Side-chain replacements in a minibinder against an actinomycete MoaF-like domain

The site on this MoaF-like domain-containing protein from Actinomycetes combines strands bearing aromatic and aliphatic side chains with proline-rich loops and scattered charges. An 83-residue minibinder must cover the nonpolar surface while finding partners for the polar groups it buries. All structures and outcomes described here come from computation, and none from experiment.

Target sequence: MTSPDAAPHPTASLPPQEDHVDGPSSTALAGAVLEYRYTRGTRYRLSFDHDGHVTFAELDAAPGGLPAPVLDYRARELRPGLVLVHWIVKPAAIHVTLAVDLTAGTVYAAAMMPPNRWEFWDSGVIDSVTRVAADGTPLPG

Starting binder sequence: MSELEELKKRVVNRDNTPEEQLEVQDKLYKYMKENGLEDVDLYDEDGEFVWNLPIEDLDYIGKEAKKFMAHGRTAEEFYPSFV

This is the structural model for those sequences.
């Protein structure tokens, strides 16, 4: 969060995002569709395409909600099957970070919600993982 | 203290309930719209800069919260629905 030539406020509490920390974003989740349930009970689907985009949906939501926007994500595969992924829900500026552990079948979520800096902090159990190819073809599995 | 500065302090208060948070965000939105403010800088209780809050973020959240609660959901359920 910095404008390098106009800095009316020092950035005291928040490191800015940089384009490339340790190389390009991981494609380990490309094509993945994850359904998972948080310990507080809410269920979600995350759909990762092959172009660095993610969408999410609450699975038990009442009808009439708007479709979730298509969001840019960044990811790092920390080790095989453990992926750290981050996106921002625009325009609300909600930062979401997940650790997706495909081996253990768990997710860990940290989100920060402006403006009052509420934090979401929970884990979940992955109920299913499916994959699609870049052309939309379901992959065997 | 001015109305704007009071709203800015309230809107960063981590102890607000979800209902109180939506209420103060709505009041801040209306104040900003009425006074032609495109954004405000927010500071925590120690005077440290938190972030710059654009009016369009407040507009979006307010509209989404109204739609969400019109379907029988609560403010407490609203914020986690983004995660």
């Amino acid at each position: 969060m910095t404008s390098p030539d106009a800095a009316p406020h020092p950035t005291a509490s928040l490191p800015p995002q940089e384009d490339h920390v340790d190389g390009p974003s991981s494609t380990a989740l490309a094509g993945a569709v994850l359904e998972y349930r948080y310990t507080r009970g809410t269920r979600y689907r995350l759909s990762f395409d092959h172009d660095g985009h993610v969408t999410f949906a609450e699975l038990d939501a009442a009808p009439g909600g708007l479709p979730a926007p298509v969001l840019d994500y960044r990811a790092r595969e920390l080790r095989p099957g453990l992926v750290l992924v981050h996106w921002i829900v625009k325009p609300a500026a909600i930062h979401v970070t997940l650790a997706v552990d495909l081996t253990a079948g768990t997710v860990y979520a940290a989100a920060m919600m402006p403006p009052n800096r509420w934090e979401f902090w929970d884990s979940g159990v992955i109920d299913s993982v499916t994959r699609v190819a870049a052309d939309g073809t379901p992959l065997p599995g | 203290m001015s109305e704007l500065e009071e709203l800015k302090k309230r809107v960063v208060n981590r102890d607000n309930t979800p209902e109180e948070q939506l209420e103060v965000q709505d009041k801040l939105y209306k104040y900003m719209k009425e006074n032609g403010l495109e954004d405000v800088d927010l500071y925590d209780e120690d005077g440290e800069f938190v972030w710059n809050l654009p009016i369009e973020d407040l507009d979006y959240i307010g509209k989404e919260a109204k739609k969400f609660m019109a379907h029988g959901r609560t403010a407490e359920e609203f914020y986690p629905s983004f995660v």

Each step makes one or two replacements in the running best and is compared with it. The first, E64Q, is in the binder's third helix, where Glu64 only grazes target Leu66. The predicted outcome is a gain of affinity, and the variant becomes the running best. Gln64 packs against Leu66 in a shifted pose, and binder Asp57 gains a salt bridge to target Lys90, although binder Arg14 loses one to target Glu119. A neutral amide is probably easier to seat beside leucine than a carboxylate is.

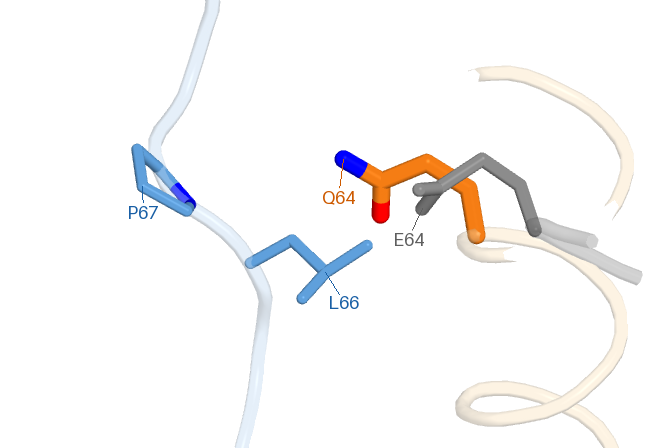
E64Q beside target Leu66 and Pro67, with the old side chain gray, the new one orange and target residues blue. Throughout, dashed lines are the polar contacts of just the one model drawn; the text goes by what most predictions agree on, which may be fewer bonds.

The next step pairs A70S with P80Q. Ala70, in the third helix, has no lasting target contact; Pro80, in the fourth, packs on target Trp118 and Phe120 and makes a backbone hydrogen bond to Tyr44. With both in place, the binder is expected to bind far better, and both are carried forward. Ser70 likewise makes no steady contact, and Gln80 keeps Tyr44 and Phe120 but leaves Trp118. That target tryptophan now hydrogen-bonds to binder Glu76, while binder Val12 and Arg14 settle on target Pro115. Removing proline may relax the helix, but neither replacement can be credited separately.

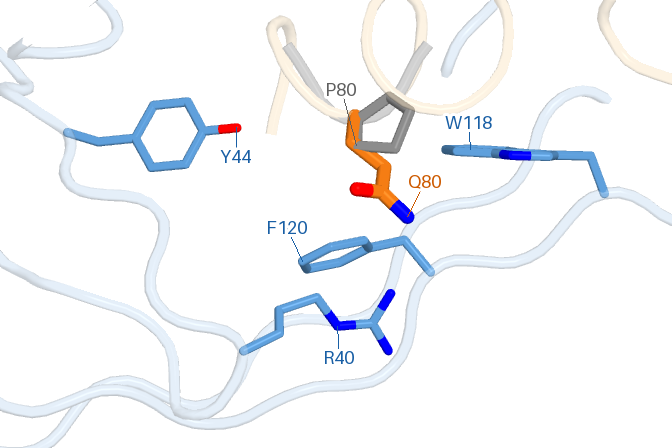
P80Q with target Arg40, Tyr44, Trp118 and Phe120.

V83F alters the binder's last residue, which packs on target Val96, Ala111 and Phe120 and hydrogen-bonds through its backbone to Tyr36 and Tyr38. Predicted affinity is compromised, and Val83 stays. Phe83 also reaches target Ile94, but the Tyr36 bond goes, as do the newly acquired binder contacts of Val12, Arg14 and Glu76. The ring seems too bulky to fit without displacing the chain end.

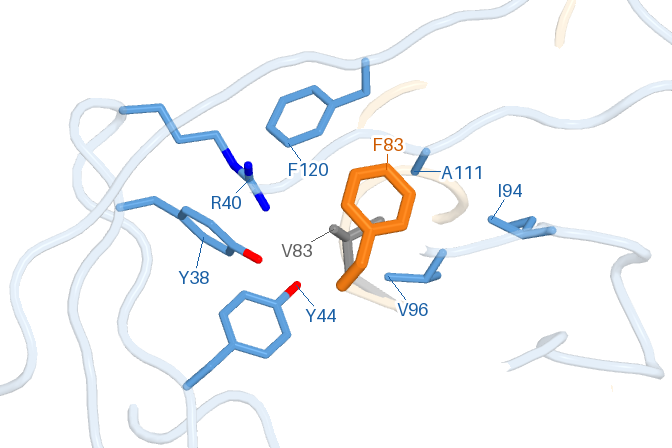
V83F among target Tyr38, Arg40, Tyr44, Ile94, Val96, Ala111 and Phe120.

P54Y and Y60I come together. Pro54, in the binder's second strand, brushes target Lys90, while Tyr60, in the third helix, lies against target Leu66, Pro69 and Pro91 and hydrogen-bonds to the Pro67 backbone. Calculations indicate that the pair strongly disfavors complex formation, so it is dropped. In the shifted pose, Tyr54 finds no steady partner, Ile60 only skims Pro91, and the binder's salt bridge to Lys90 breaks. Isoleucine lacks tyrosine's reach and hydroxyl, a likely cost, although the lost proline could also matter.

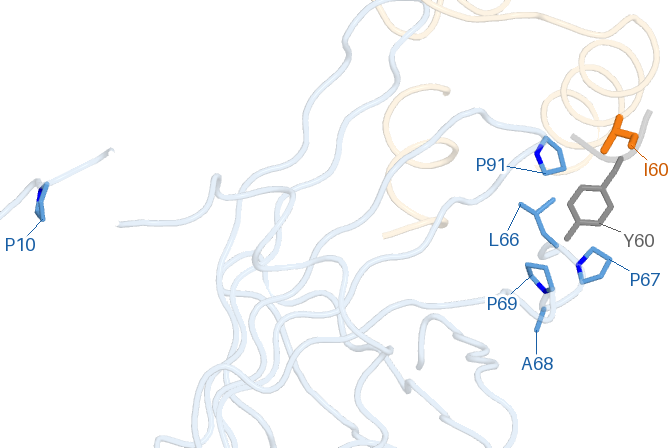
Y60I near target Pro10, Leu66, Pro67, Ala68, Pro69 and Pro91.

V50P replaces a second-strand valine that rests on target Pro115. The modelled effect on binding is very unfavorable, and valine is retained. Pro50 has no stable contact, the pose moves, and binder Val12 and Arg14 also leave Pro115. Proline has no backbone NH and restricts chain geometry, so it probably distorts the strand.

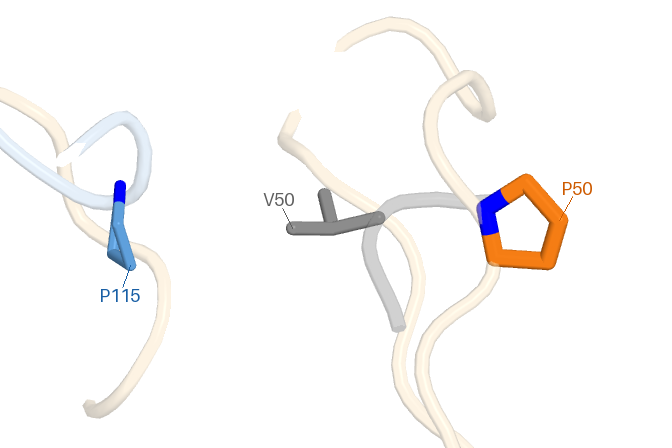
V50P beside target Pro115.

Q64M is combined with Y79N. In the running best, Gln64 packs on target Leu66 and hydrogen-bonds to its backbone, and fourth-helix Tyr79 covers target Ile94, Met113 and Trp118. The complex is predicted to form far less readily, and neither replacement is kept. The pose shifts, with Met64 touching Leu66 but making no hydrogen bond, and Asn79 missing Met113. Either the lost bond or the smaller, more polar cover on a hydrophobic patch could be responsible.

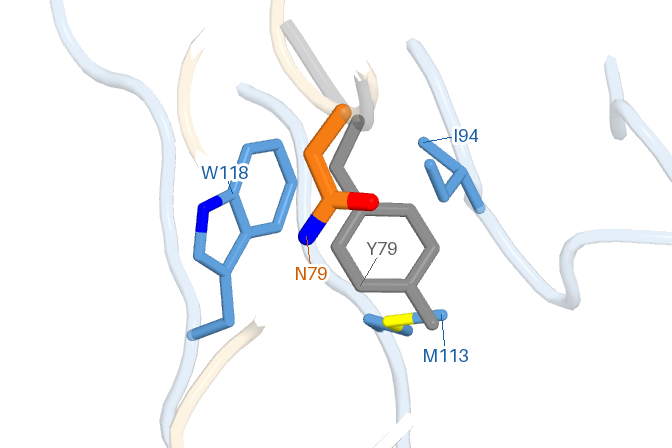
Y79N with target Ile94, Met113 and Trp118.

D57E lengthens by one methylene a third-helix residue that forms a salt bridge with target Lys90 and packs on Pro91. The predicted outcome is a large loss of affinity, leaving Asp57 in place. The variant yields no reliable pose, so its contacts cannot be read. Since the charge is unchanged, side-chain length or geometry is the likelier problem.

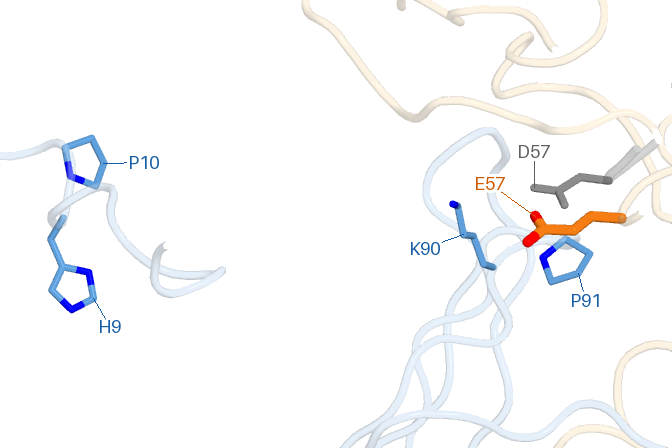
D57E near target His9, Pro10, Lys90 and Pro91.

The following step joins W51Y and D57I. Trp51, in the second strand, packs on target Ala92 and Ala93, and Asp57 again starts against Lys90 and Pro91. This binder is expected to bind worse and is set aside. The pose changes, putting Tyr51 on target Pro114 and Ile57 on Ala92, and binder Asp15 loses its salt bridge to target Arg117. Isoleucine cannot pair with Lys90, which may contribute, but this step cannot separate the two replacements.

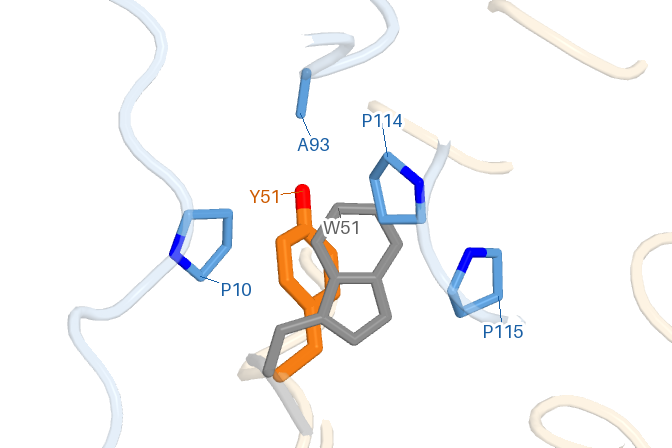
W51Y, with the old binder laid onto the new pose, near target Pro10, Ala93, Pro114 and Pro115.

Y60F removes only the hydroxyl of the tyrosine that contacts target Leu66, Pro69, Pro91 and the Pro67 backbone. Computed affinity is severely compromised, so Tyr60 remains. Phe60 keeps only Pro91, and binder Lys63 and Gln64 lose packing and a hydrogen bond, respectively, with target Leu66. The hydroxyl appears to hold this target loop against the helix, consistent with the earlier result for the pair containing Ile60.

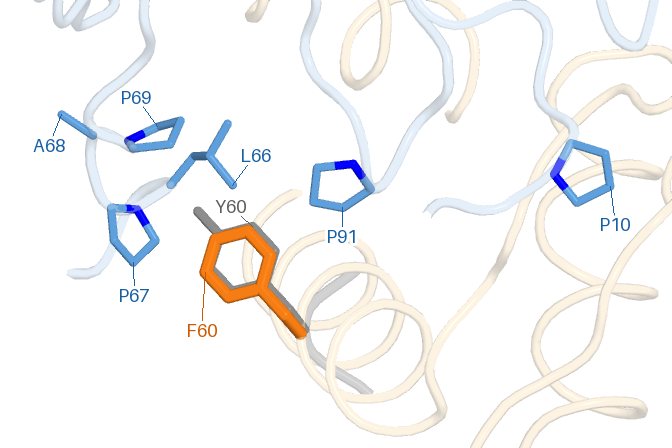
Y60F near target Pro10, Leu66, Pro67, Ala68, Pro69 and Pro91.

R14L and S81N are introduced together. Arg14, in a binder loop, packs on target Pro115 and shares a backbone-to-backbone hydrogen bond with Arg117; fourth-helix Ser81 lightly touches target Tyr44, Phe56 and Glu58. The calculations have this pair strongly disfavoring the complex, and it is discarded. Leu14 packs on Arg117 and makes backbone bonds to it and Pro115, while Asn81 stays as peripheral as serine. Binder Val12 leaves Pro115 and the Lys90 salt bridge disappears, but the contacts do not show which replacement is responsible.

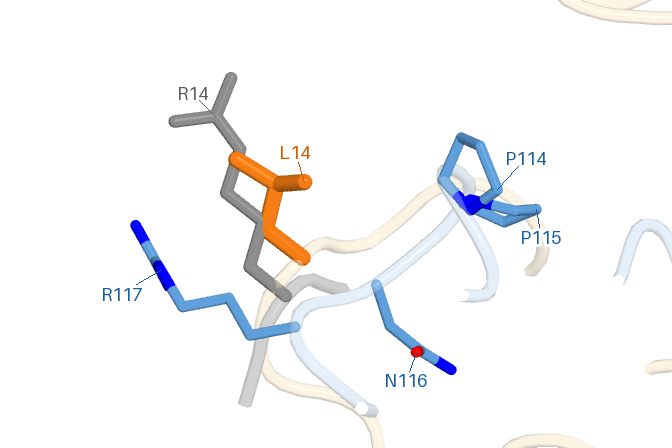
R14L beside target Pro114, Pro115, Asn116 and Arg117.

E56L changes a third-helix residue with no persistent target contact. Its predicted effect on binding is strongly unfavorable, and Glu56 stays. Leu56 makes no steady contact either, yet the pose shifts and binder Arg14, Asp57 and Tyr60 part from target Pro115, Lys90 and Leu66, respectively. The cause is presumably indirect, perhaps lost charge or exposed hydrophobic surface on the helix.

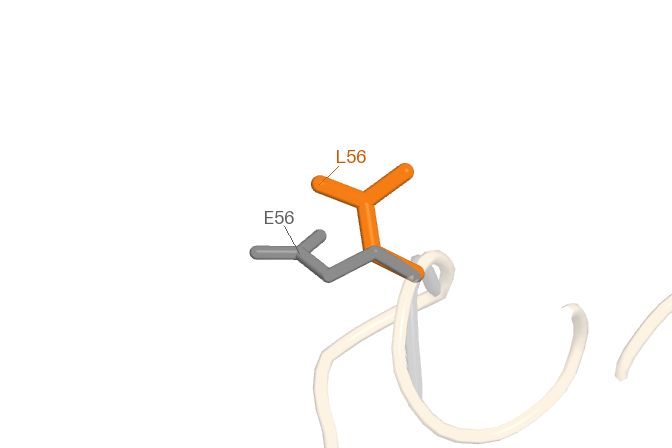
E56L, with the old binder laid onto the new pose and no target residue close enough to be drawn.

E56W changes the same noncontacting glutamate, alongside Q64Y at the glutamine that packs and hydrogen-bonds with target Leu66. The modelled complex forms much less readily, and the running best stands. Trp56 finds no steady partner, while Tyr64 moves onto target Pro67, Ala68 and Pro69 in an altered pose. As with Met64, the bond to Leu66 is absent, and as with Leu56, a hydrophobic group replaces an acid; either could be costly.

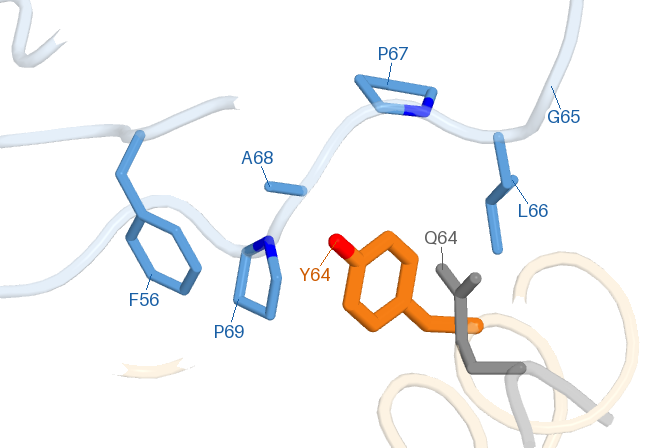
Q64Y with target Phe56, Gly65, Leu66, Pro67, Ala68 and Pro69.

V83E returns to the terminal valine, seated on target Val96, Ala111 and Phe120 with backbone bonds to Tyr36 and Tyr38. The prediction is a steep loss of affinity, and valine is kept. No dependable pose emerges. Burying a carboxylate in this nonpolar pocket would be expensive, and together with Phe83 the result suggests a need for a compact hydrophobic group.

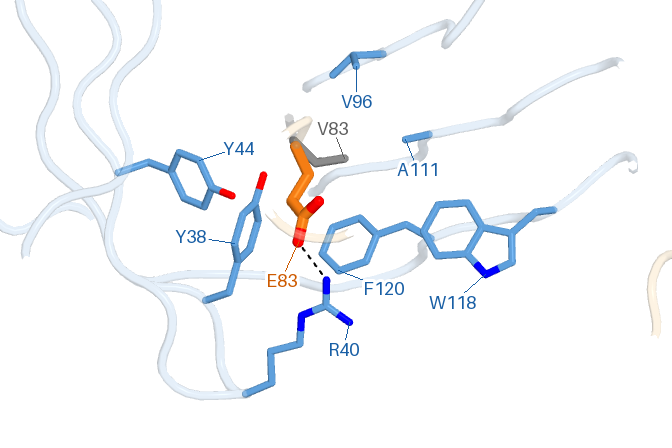
V83E among target Tyr38, Arg40, Tyr44, Val96, Ala111, Trp118 and Phe120.

N16L replaces a binder loop residue whose backbone hydrogen-bonds to target Asn116. With this replacement the binder is expected to bind far worse, so Asn16 is retained. Leu16 hardly meets Asn116, although binder Gln21 and Trp51 pick up target Met113 and Pro115, respectively. Asparagine tolerates backbone conformations that leucine disfavors, and may thereby position the loop for its hydrogen bond.

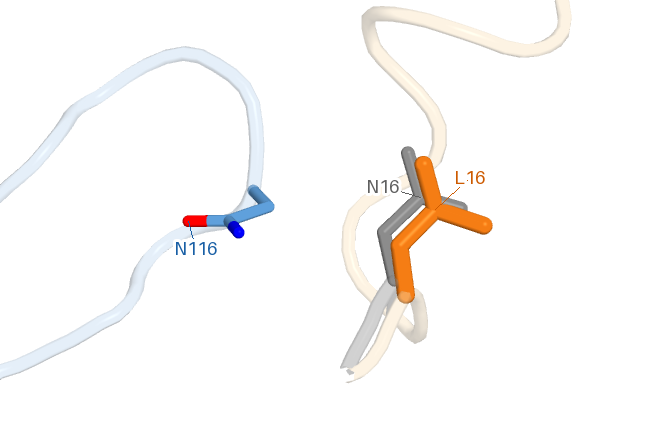
N16L beside target Asn116.

W51Y is next paired with D57N, replacing the tryptophan on target Ala92 and Ala93 and the aspartate on Lys90 and Pro91. Predicted affinity is essentially unaltered, and the running best stays. In a shifted pose, Tyr51 packs on target Pro114 and Pro115, and Asn57 trades the salt bridge for a hydrogen bond to the Pro91 backbone. On the same Tyr51 background, asparagine fares better than isoleucine did, suggesting that position 57 suits a short polar side chain.

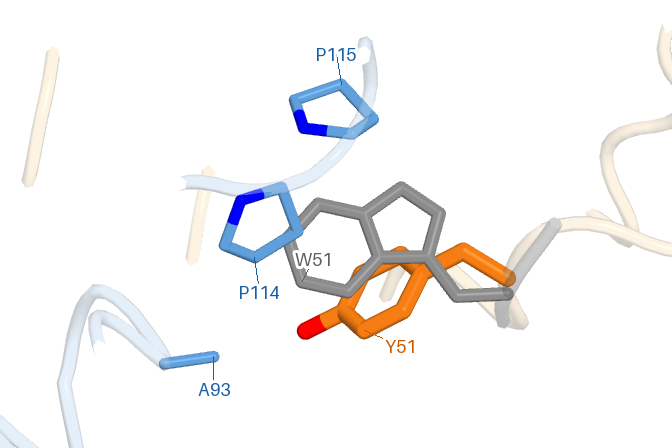
W51Y, with the old binder laid onto the new pose, near target Ala93, Pro114 and Pro115.

W51F and Y79F place phenylalanine at two aromatic positions. Trp51 contacts target Ala92 and Ala93, and Tyr79 contacts Ile94, Met113 and Trp118. Calculations indicate that complex formation is heavily disfavored, and neither is adopted. There is no trustworthy pose to interpret. Each replacement removes a hydrogen-bonding group from a ring, but whether one or both losses matter is unresolved.

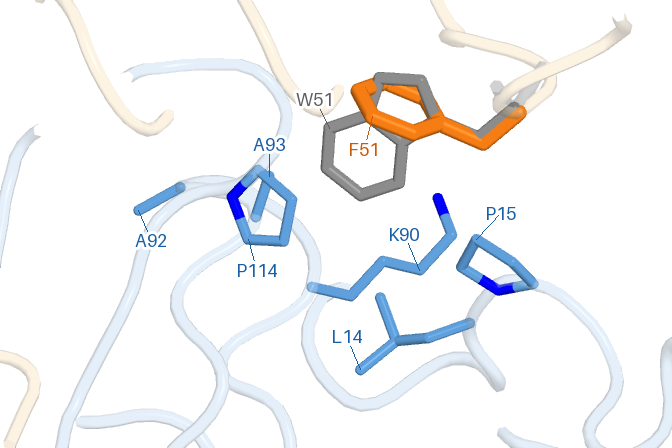
W51F, with the variant laid onto the earlier design's pose, near target Leu14, Pro15, Lys90, Ala92, Ala93 and Pro114.

W51Y is then made alone, replacing the indole that lies on target Ala92 and Ala93. The computed effect on binding is favorable, and this becomes the running best. Tyr51 keeps only Ala93, and binder Lys67 leaves target Gly65, so added contacts do not explain the gain. A smaller ring that retains a polar group may simply fit better. The result also implies that Ile57 and Asn57 each offset this benefit in the earlier pairs.

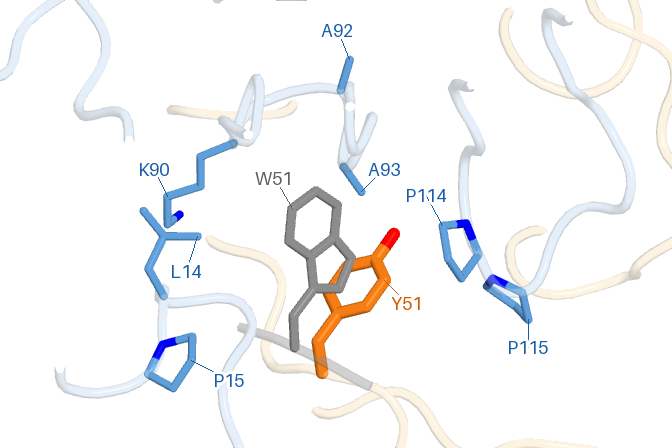
W51Y near target Leu14, Pro15, Lys90, Ala92, Ala93, Pro114 and Pro115.

P18Q changes a second-helix proline that just reaches target Trp118. The complex is predicted to form about as readily, and Pro18 stays. Gln18 packs on Trp118 and binder Gln64 gains target Gly65, while binder Phe49 loses target His9. These small exchanges may cancel.

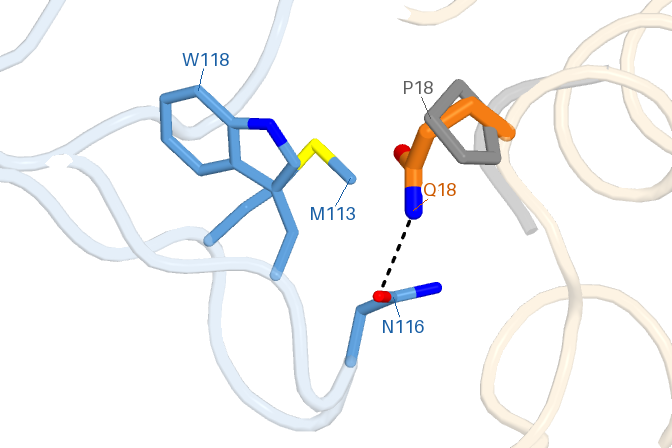
P18Q with target Met113, Asn116 and Trp118.

The best design overall carries W51Y, E64Q, A70S and P80Q. It is predicted to bind far better than the starting design, with a confidently modelled interface.

Final binder sequence: MSELEELKKRVVNRDNTPEEQLEVQDKLYKYMKENGLEDVDLYDEDGEFVYNLPIEDLDYIGKQAKKFMSHGRTAEEFYQSFV

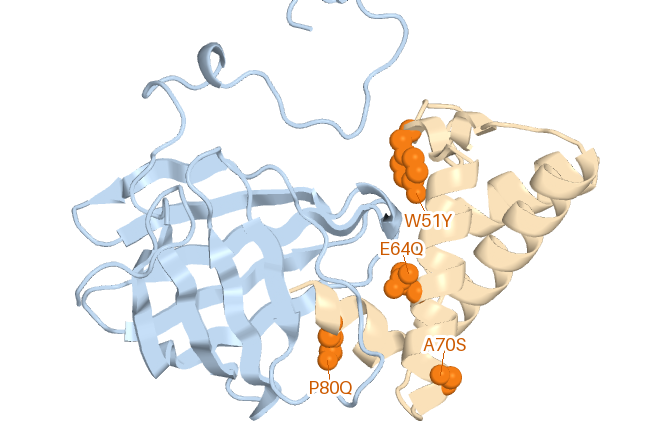
The whole final complex, with the target pale blue, the binder pale orange and side chains that differ from the start as orange spheres.

For this target, the predictions favor a hydrophobic anchor at the binder's C-terminal end. Compact Val83 sits on target Val96, Ala111 and Phe120, with backbone bonds to Tyr36 and Tyr38. Beside it, binder Tyr79 covers target Ile94, Met113 and Trp118, and binder Phe82, never varied, covers Phe56, Val89 and Ile94. Binder Gln80 and Ser70 are supported only as a pair.

Along the target's Lys90 to Ala93 stretch and Leu66 loop, they favor short, acidic Asp57, tyrosines at 51 and 60, and neutral, polar Gln64 on the binder. Tyr60 is preferred even though the final model shows it only on target Pro91. Target Pro115 is covered by binder Val12, Arg14 and Val50, and the adjoining Asn116 and Arg117 are held by hydrogen bonds from binder Arg14, Asn16 and Gln21 and a salt bridge from Asp15.

The predictions argue against a bulky or charged residue at binder position 83, proline at 50, glutamate or isoleucine at 57, loss of the hydroxyl at 60, and leucine at 16 or 56. Extra hydrophobic surface is no dependable gain here, and even a residue with no steady target contact can weigh heavily on predicted binding.